# A minibinder interface on a Bacteroidales DUF4251 protein

Target, a DUF4251 domain-containing protein from Bacteroidales: MRSKYLAAVLLFSAVLISCNGSKDDDENLNIITFGDNQFSLYRGFYTKLDTLLSTGATPFIINLLGEGVTINSETDQVTGTGSLIRAYFYSDNNIQVSNGLYTIDPFNKKETNGVDSCVIYYNYNFEVDTGAVYTIYAGTFNVYNLGRIMSYKIDVQTKDLTHFTGEFQGTMDQL

Starting minibinder, 71 residues: MRLIELFPGFTLEEAREFFDELEAAEEAAGEAGFSSDKEQRAAVRQFKKFMKIKEEAIREFEEEERRRRGQ

Predicted complex (target, then binder):
Amino acid sequence: MRSKYLAAVLLFSAVLISCNGSKDDDENLNIITFGDNQFSLYRGFYTKLDTLLSTGATPFIINLLGEGVTINSETDQVTGTGSLIRAYFYSDNNIQVSNGLYTIDPFNKKETNGVDSCVIYYNYNFEVDTGAVYTIYAGTFNVYNLGRIMSYKIDVQTKDLTHFTGEFQGTMDQL
Amino acid sequence: MRLIELFPGFTLEEAREFFDELEAAEEAAGEAGFSSDKEQRAAVRQFKKFMKIKEEAIREFEEEERRRRGQ
Repeated sequence: MRSKYLAAVLLFSAVLISCNGSKDDDENLNIITFGDNQFSLYRGFYTKLDTLLSTGATPFIINLLGEGVTINSETDQVTGTGSLIRAYFYSDNNIQVSNGLYTIDPFNKKETNGVDSCVIYYNYNFEVDTGAVYTIYAGTFNVYNLGRIMSYKIDVQTKDLTHFTGEFQGTMDQL
Repeated sequence: MRLIELFPGFTLEEAREFFDELEAAEEAAGEAGFSSDKEQRAAVRQFKKFMKIKEEAIREFEEEERRRRGQ
């Protein structure tokens, strides 16, 4: 009954307490690295598409913005100059991008925990469409939703193996 | 010691419900916010640890269920 549940809570809590030692990762938060280059991310937006797909997934558009980039909530137009990560996430619920590992799917099956249409803009001028654009072909996002604070741990690459790593940690506002 | 041994008498479904309930509680606590950036980063680190342990424990339950089915 409740006794086995309570015992599990106590034992699990002891395991969590005994493994306190993570360091180093926090010092590079909100920095994405690829090769000798990097850019910062300052803000996140999500758009829920009110569609339950036949796969059982709810699609979300995720935008992680670097400094200088703005999204118009009425037109979805991106303006400014800077870096941006944009992708479609396929969540198992219709409220938020749920916690878990999300994998780039180049075949666009739109299954839960998939990501597609993932593009990274690096120092891109959205007014005149000049700058670097990277289409992501493989890799993962690890999503940690802690209420108002989201963490997206990023480990993705292009077809020619340009490899982007880093983590966004911040608020995600609905567009 | 395997993580599944912390959950004697649990089925795979019961373990999933246990972790889902704890996960929801953590999300609700985080919705209230944190008093400092330091507390926020520590909470996120702890939540990441929780999620890793959950993932490994569920994997162990899935392996055990497959073993019982003759996989």

The binder lays two helices across a site with two main parts. The target's N-terminal helix offers a hydrophobic face around Ala8, Phe12 and Leu16, met largely by binder phenylalanines. The target's strands and loops offer a mixed surface: Tyr144, Leu146 and Ile149 lie among polar Asn99 and Gln169, with acidic Asp26 and Glu167 nearby.

Each candidate adds a mutation to the current lead, the best design so far, and is compared with it. All structures and outcomes here are computed predictions, plausible but not measured.

## The target's N-terminal helix and Arg148 loop

L6Y, in the binder's opening loop, leaves predicted binding about the same. Leu6 only grazes target Ala8, Leu11 and Val15, whereas tyrosine rests against Val15. Elsewhere, binder Glu27 and Phe47 lose their contacts with target Asn99, so gains and losses may cancel. The starting design remains the current lead.

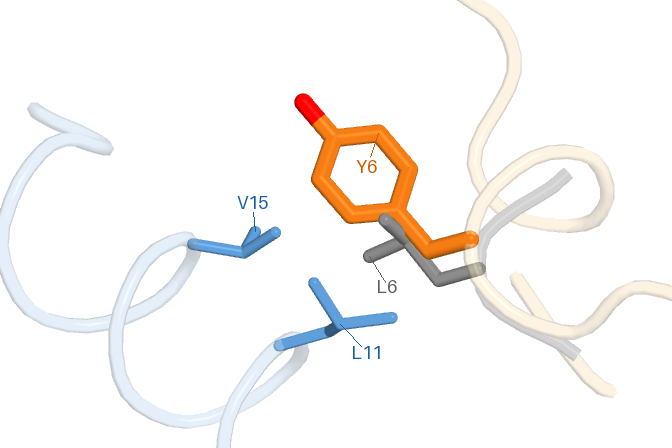
L6Y beside target Leu11 and Val15, with the old side chain in gray, the new one in orange and target residues in blue. These views use one predicted model apiece and draw its polar contacts as dashes; a bond that most other predictions lack is treated as absent in the text.

E31D, in binder helix 1, has essentially no predicted effect. Aspartate is one methylene shorter than glutamate, yet it still touches target Gly147 and hydrogen-bonds to the Arg148 backbone, so either acid appears to reach this loop. Binder Glu27 loses its hydrogen bond to target Asn99. This candidate is set aside.

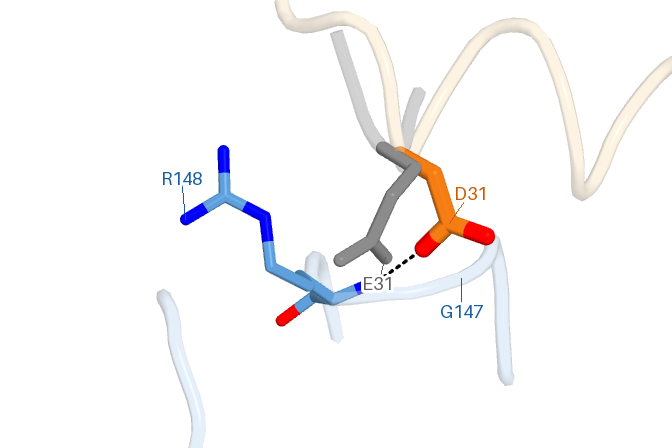
E31D with target Gly147 and Arg148.

With K49V, in helix 2, the binder is predicted to bind about as tightly as before. Lys49 lies against target Leu16 and Cys19 and hydrogen-bonds to their backbones. Valine keeps only the Cys19 packing, and binder Met51 slips off target Asn99. The lysine's hydrogen bonds seem to add little, perhaps because water satisfies those backbone groups equally well. Lys49 stays.

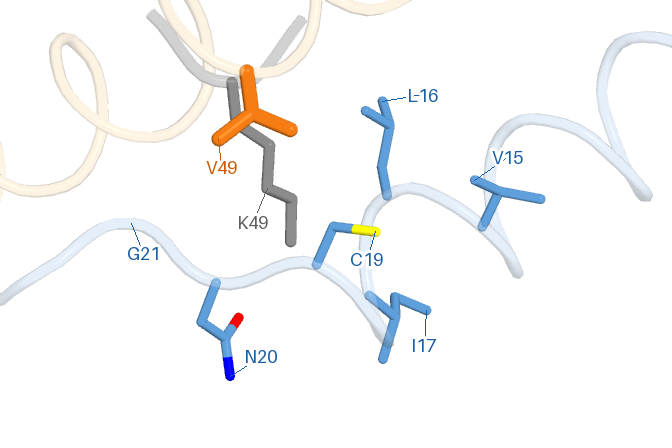
K49V near target Leu16, Cys19 and their neighbors.

## Around target Tyr144 and Asn99

K48R, in helix 2, is predicted to bind more weakly. Lys48 leans on target Tyr144 and forms a salt bridge with Glu167. Arginine preserves the charge, but this candidate cannot be placed reliably on the target, so its contacts are unknown. The broader guanidinium group may fit poorly where lysine's small amine sits. The mutation is dropped.

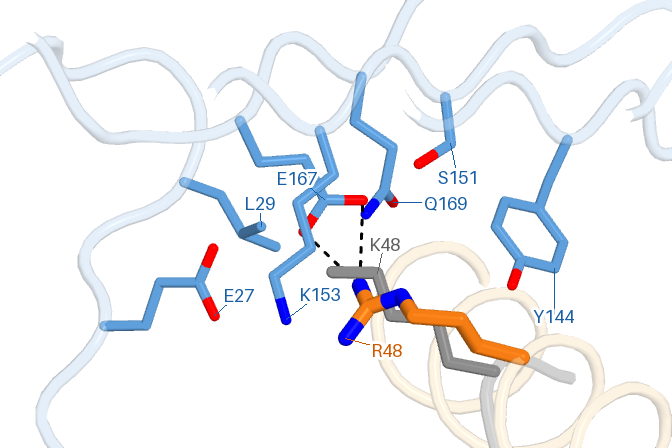
K48R among target residues including Tyr144, Ser151 and Glu167.

For M51I, a turn further along helix 2, the predicted effect is strongly negative. Met51 fits against target Asn99 and Tyr144, and no dependable bound arrangement emerges with isoleucine. Both residues are hydrophobic, which points to shape: a flexible, unbranched chain may settle where a shorter, β-branched one cannot. Met51 is retained.

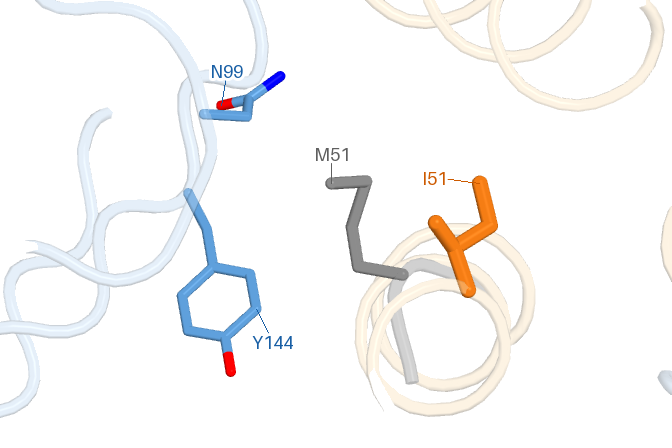
M51I laid onto the earlier design's pose, beside target Asn99 and Tyr144.

E27K, in helix 1, is predicted to bind more tightly. Glu27 hydrogen-bonds to target Asn99, while lysine instead lies along Asn145 and Leu146. Its long aliphatic stem plausibly suits that surface better than a carboxylate does. Binder Lys49 loses its hydrogen bond to the target Leu16 backbone. This candidate becomes the current lead.

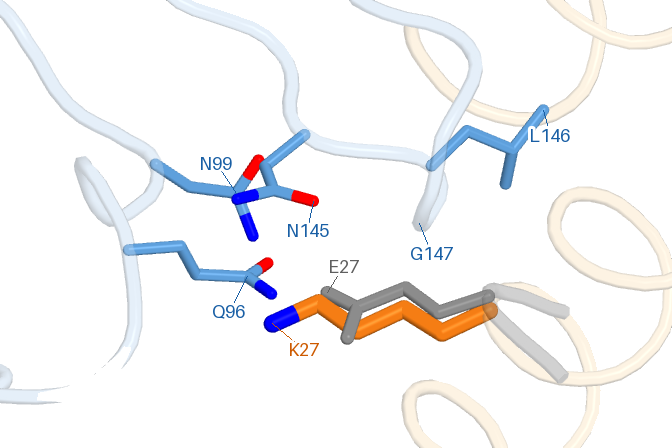
E27K with target Asn99, Asn145 and Leu146.

## The strand surface around target Leu146 and Ile149

Q40R, early in helix 2, has a negative predicted effect. Gln40 sits against target Ile149. Arginine keeps that contact and adds a hydrogen bond to target Gln169, while binder Lys49 regains its bond to the target Leu16 backbone. These gains do not explain the result, though the added charge or bulk may carry a cost. Gln40 stays.

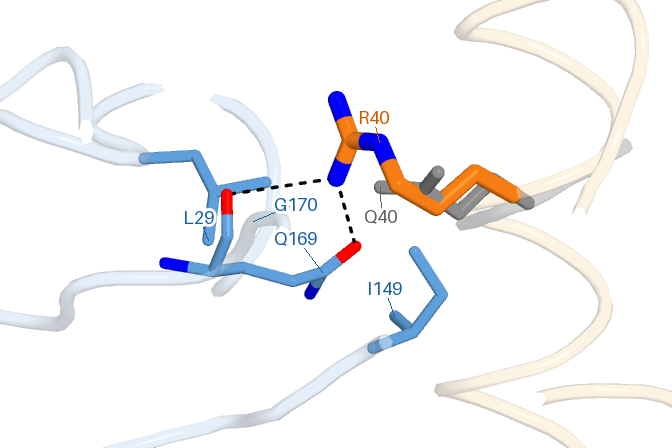
Q40R beside target Leu29, Ile149, Gln169 and Gly170.

The K48I candidate is predicted to bind more weakly. Isoleucine still meets target Tyr144 but cannot form the salt bridge with Glu167. Binder Glu23 and Phe47 also lose contact with target Asn99, and Lys27 with target Leu146. Taken with K48R, this suggests that position 48 needs both lysine's charge and its shape, and the current lead is unchanged.

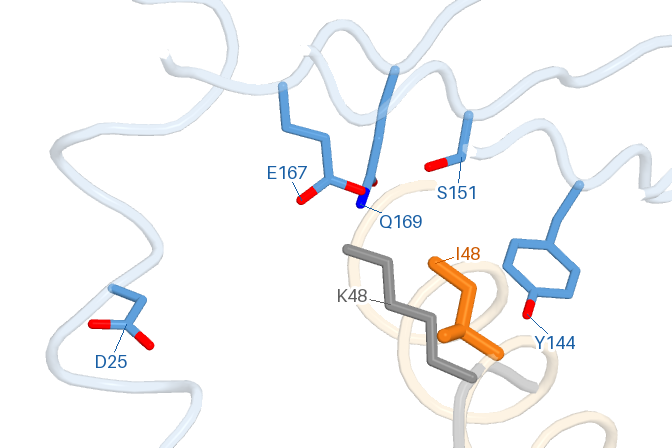
K48I facing target Tyr144, Glu167 and Gln169.

For E26F, in helix 1, the predicted effect is positive. Both glutamate and phenylalanine merely brush target Leu146, so direct contacts do not account for it. The surroundings shift: binder Val44 gains contact with Leu146 as Phe34 loses it, and Lys49 recovers its hydrogen bond to the target Leu16 backbone. Removing a charge beside a hydrophobic patch may help the helices settle. The current lead is now E26F/E27K.

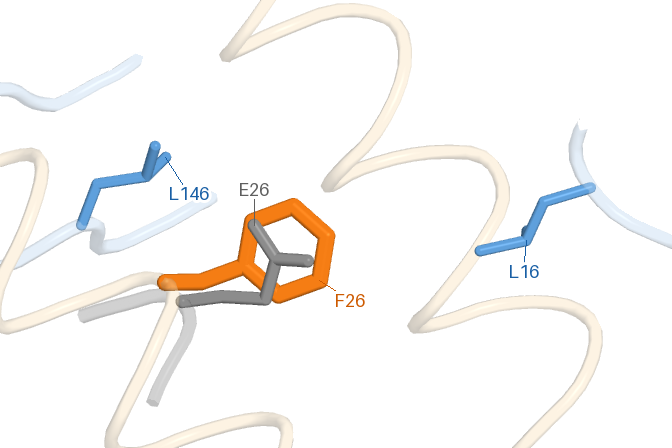
E26F with target Leu16 and Leu146.

G30A, also in helix 1, makes little difference to predicted binding. Gly30 hardly reaches target Leu146, Arg148 and Ile149, and alanine's methyl group makes firmer contact with Leu146. In exchange, binder Glu31 loses its contact with target Gly147 and its bond to the Arg148 backbone, and binder Leu6 leaves target Val15. The trade appears even, and glycine is kept.

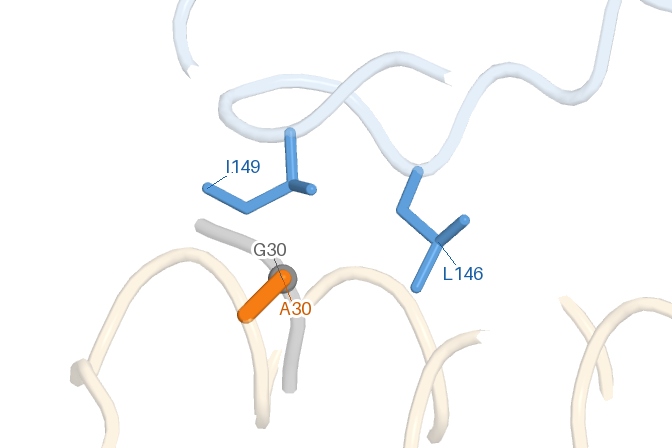
G30A next to target Leu146 and Ile149.

E31D, this time on the E26F/E27K background, is predicted to bind more tightly. Glu31 presses against target Gly147 and Arg148 and hydrogen-bonds to the Arg148 backbone; aspartate keeps only the hydrogen bond. The contacts offer no clear reason for the gain, although a shorter side chain may give up less freedom in making that bond. The same mutation was neutral in the starting design, so its value seems to depend on its neighbors. It joins the current lead.

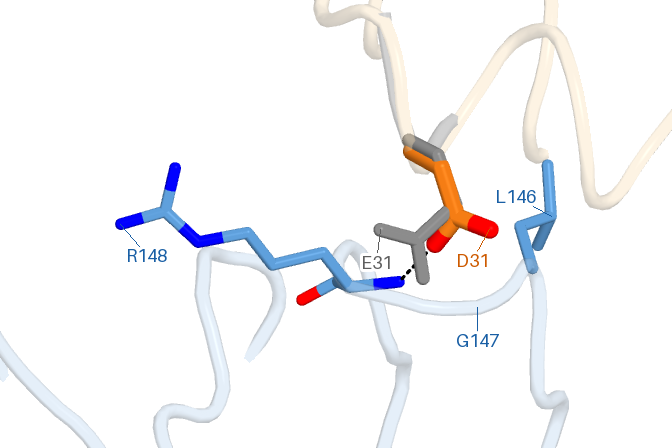
E31D alongside target Leu146, Gly147 and Arg148.

With G30L, the binder is predicted to bind far more weakly. Glycine sits just at the edge of contact with target Leu146, Arg148 and Ile149, and the leucine candidate yields no trustworthy placement. Since alanine is tolerated, the likely explanation is a gap with room for a methyl group but little more. Gly30 stays.

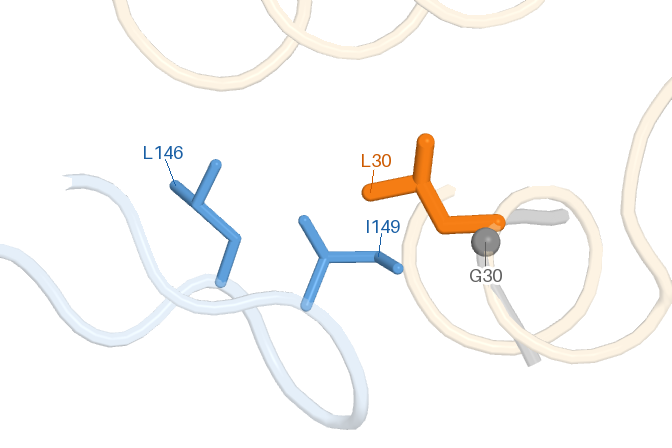
G30L with target Leu146 and Ile149.

## The N-terminal edge at target Lys4

F10Y, in the binder's opening loop, is about neutral for predicted binding. Phe10 nestles against target Lys4, Tyr5 and Ala8. Tyrosine keeps the Tyr5 packing and hydrogen-bonds to the Lys4 backbone, but binder Gly9 loses its own bond to Lys4, and Lys49 its bond to target Leu16. One set of interactions seems to substitute for another, and the mutation is not carried forward.

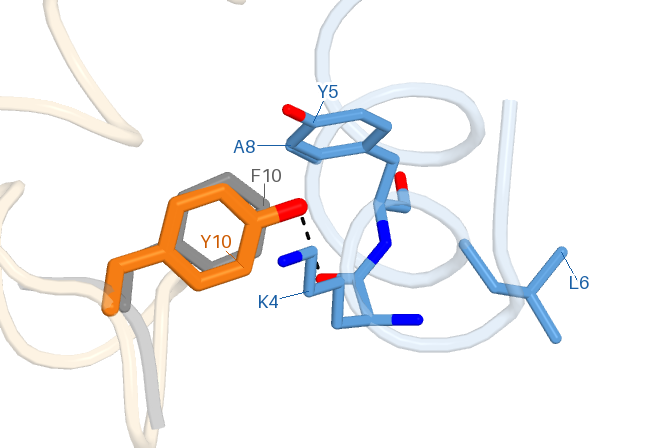
F10Y near target Lys4, Tyr5 and Ala8.

## The target hairpin from Tyr144 to Ile149

Q40E is predicted to bind more weakly. Glutamate has nearly the shape of glutamine and makes the same contact with target Ile149, so packing does not explain the difference. Charge is the probable cause, since a carboxylate is costly to strip of water beside a hydrophobic side chain. The current lead keeps its glutamine.

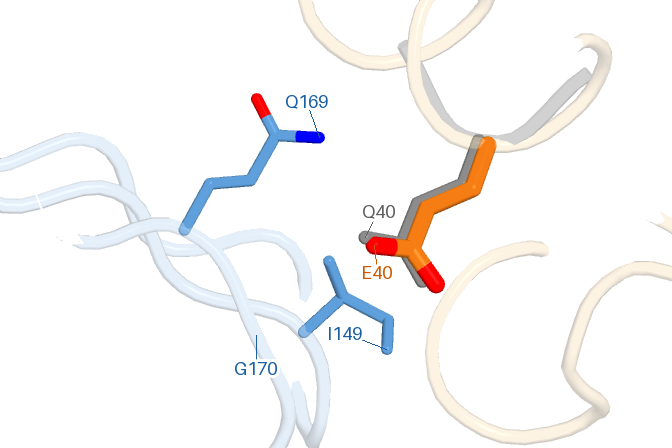
Q40E beside target Ile149, Gln169 and Gly170.

F47I, in the middle of helix 2, brings no appreciable change in predicted binding. Phe47 spans target Asn99, Tyr144, Asn145 and Leu146, and isoleucine reaches all but Asn99. Hydrophobic coverage of the strand seems to matter more here than an aromatic ring. Phe47 remains in place.

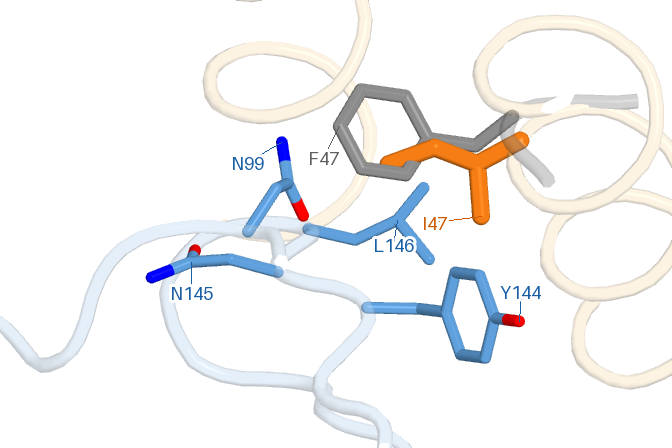
F47I against target Asn99, Tyr144, Asn145 and Leu146.

For D31L, the predicted effect is large and negative. Leucine touches target Gly147, but its side chain cannot replace aspartate's hydrogen bond to the Arg148 backbone. Binder Lys27 also loses target Asn145, and Val44 loses target Leu146. G30A gave up the Arg148 bond at little apparent cost, so the penalty may also reflect a bulky nonpolar group covering polar backbone and disturbing nearby packing. Asp31 is kept.

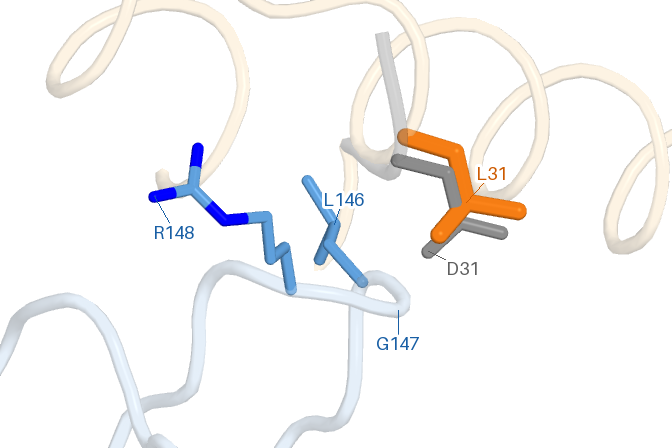
D31L with target Leu146, Gly147 and Arg148.

The Q40F candidate is predicted to bind much more weakly. Where glutamine meets only target Ile149, the ring extends to Gln169 and Gly170 as well, while binder Val44 loses target Leu146. The extra bulk may prop helix 2 away from the strand. With arginine and glutamate also disfavored, position 40 appears to suit a neutral, polar side chain of moderate size. The mutation is dropped.

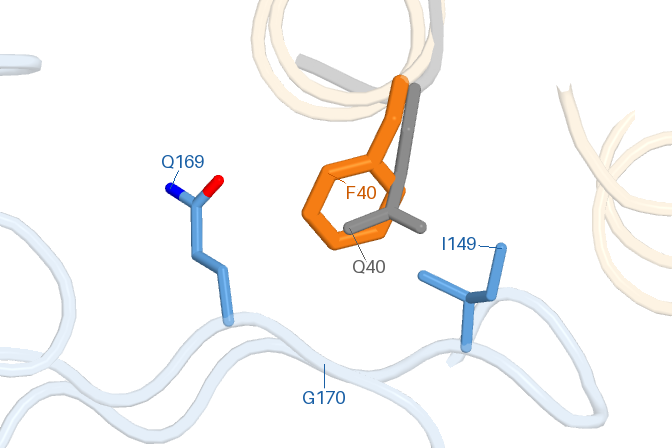
Q40F among target Ile149, Gln169 and Gly170.

## The whole interface

The best design overall is E26F/E27K/E31D. It is predicted to bind far more tightly than the starting design, and its interface is modelled with confidence.

Final sequence: MRLIELFPGFTLEEAREFFDELEAAFKAAGDAGFSSDKEQRAAVRQFKKFMKIKEEAIREFEEEERRRRGQ

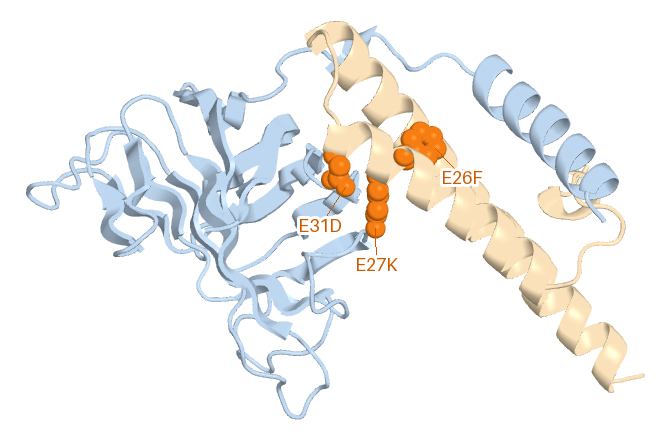
The final complex, with the target in pale blue, the binder in pale orange and the side chains that differ from the start as orange spheres.

The modelled interface covers the target's N-terminal helix with hydrophobic side chains. Binder Phe7, Phe18, Phe19, Leu22, Phe50 and Ile53 gather around target Phe12, while binder Glu14 and Arg45 form salt bridges with target Lys4 and Asp26, respectively. None of these is varied, so their importance is inferred from contacts alone.

Along the target's strands, the predictions favor specific shapes in binder helix 2: lysine at 48 to pair with target Glu167, flexible methionine at 51 against target Tyr144, and neutral glutamine at 40 beside target Ile149. In helix 1 they favor phenylalanine at 26 and lysine at 27 over glutamates near target Leu146, glycine or alanine at 30, and, with those neighbors in place, aspartate at 31 to meet the target Arg148 backbone. There is latitude elsewhere in the binder, with tyrosine tolerated at 6 or 10, isoleucine at 47 and valine at 49.

The predictions argue against a large side chain at 30, a hydrophobic one at 31, charge or aromatic bulk at 40, and even the conservative-looking swaps K48R and M51I. Additional contacts alone, as position 40 shows, are no assurance of tighter predicted binding.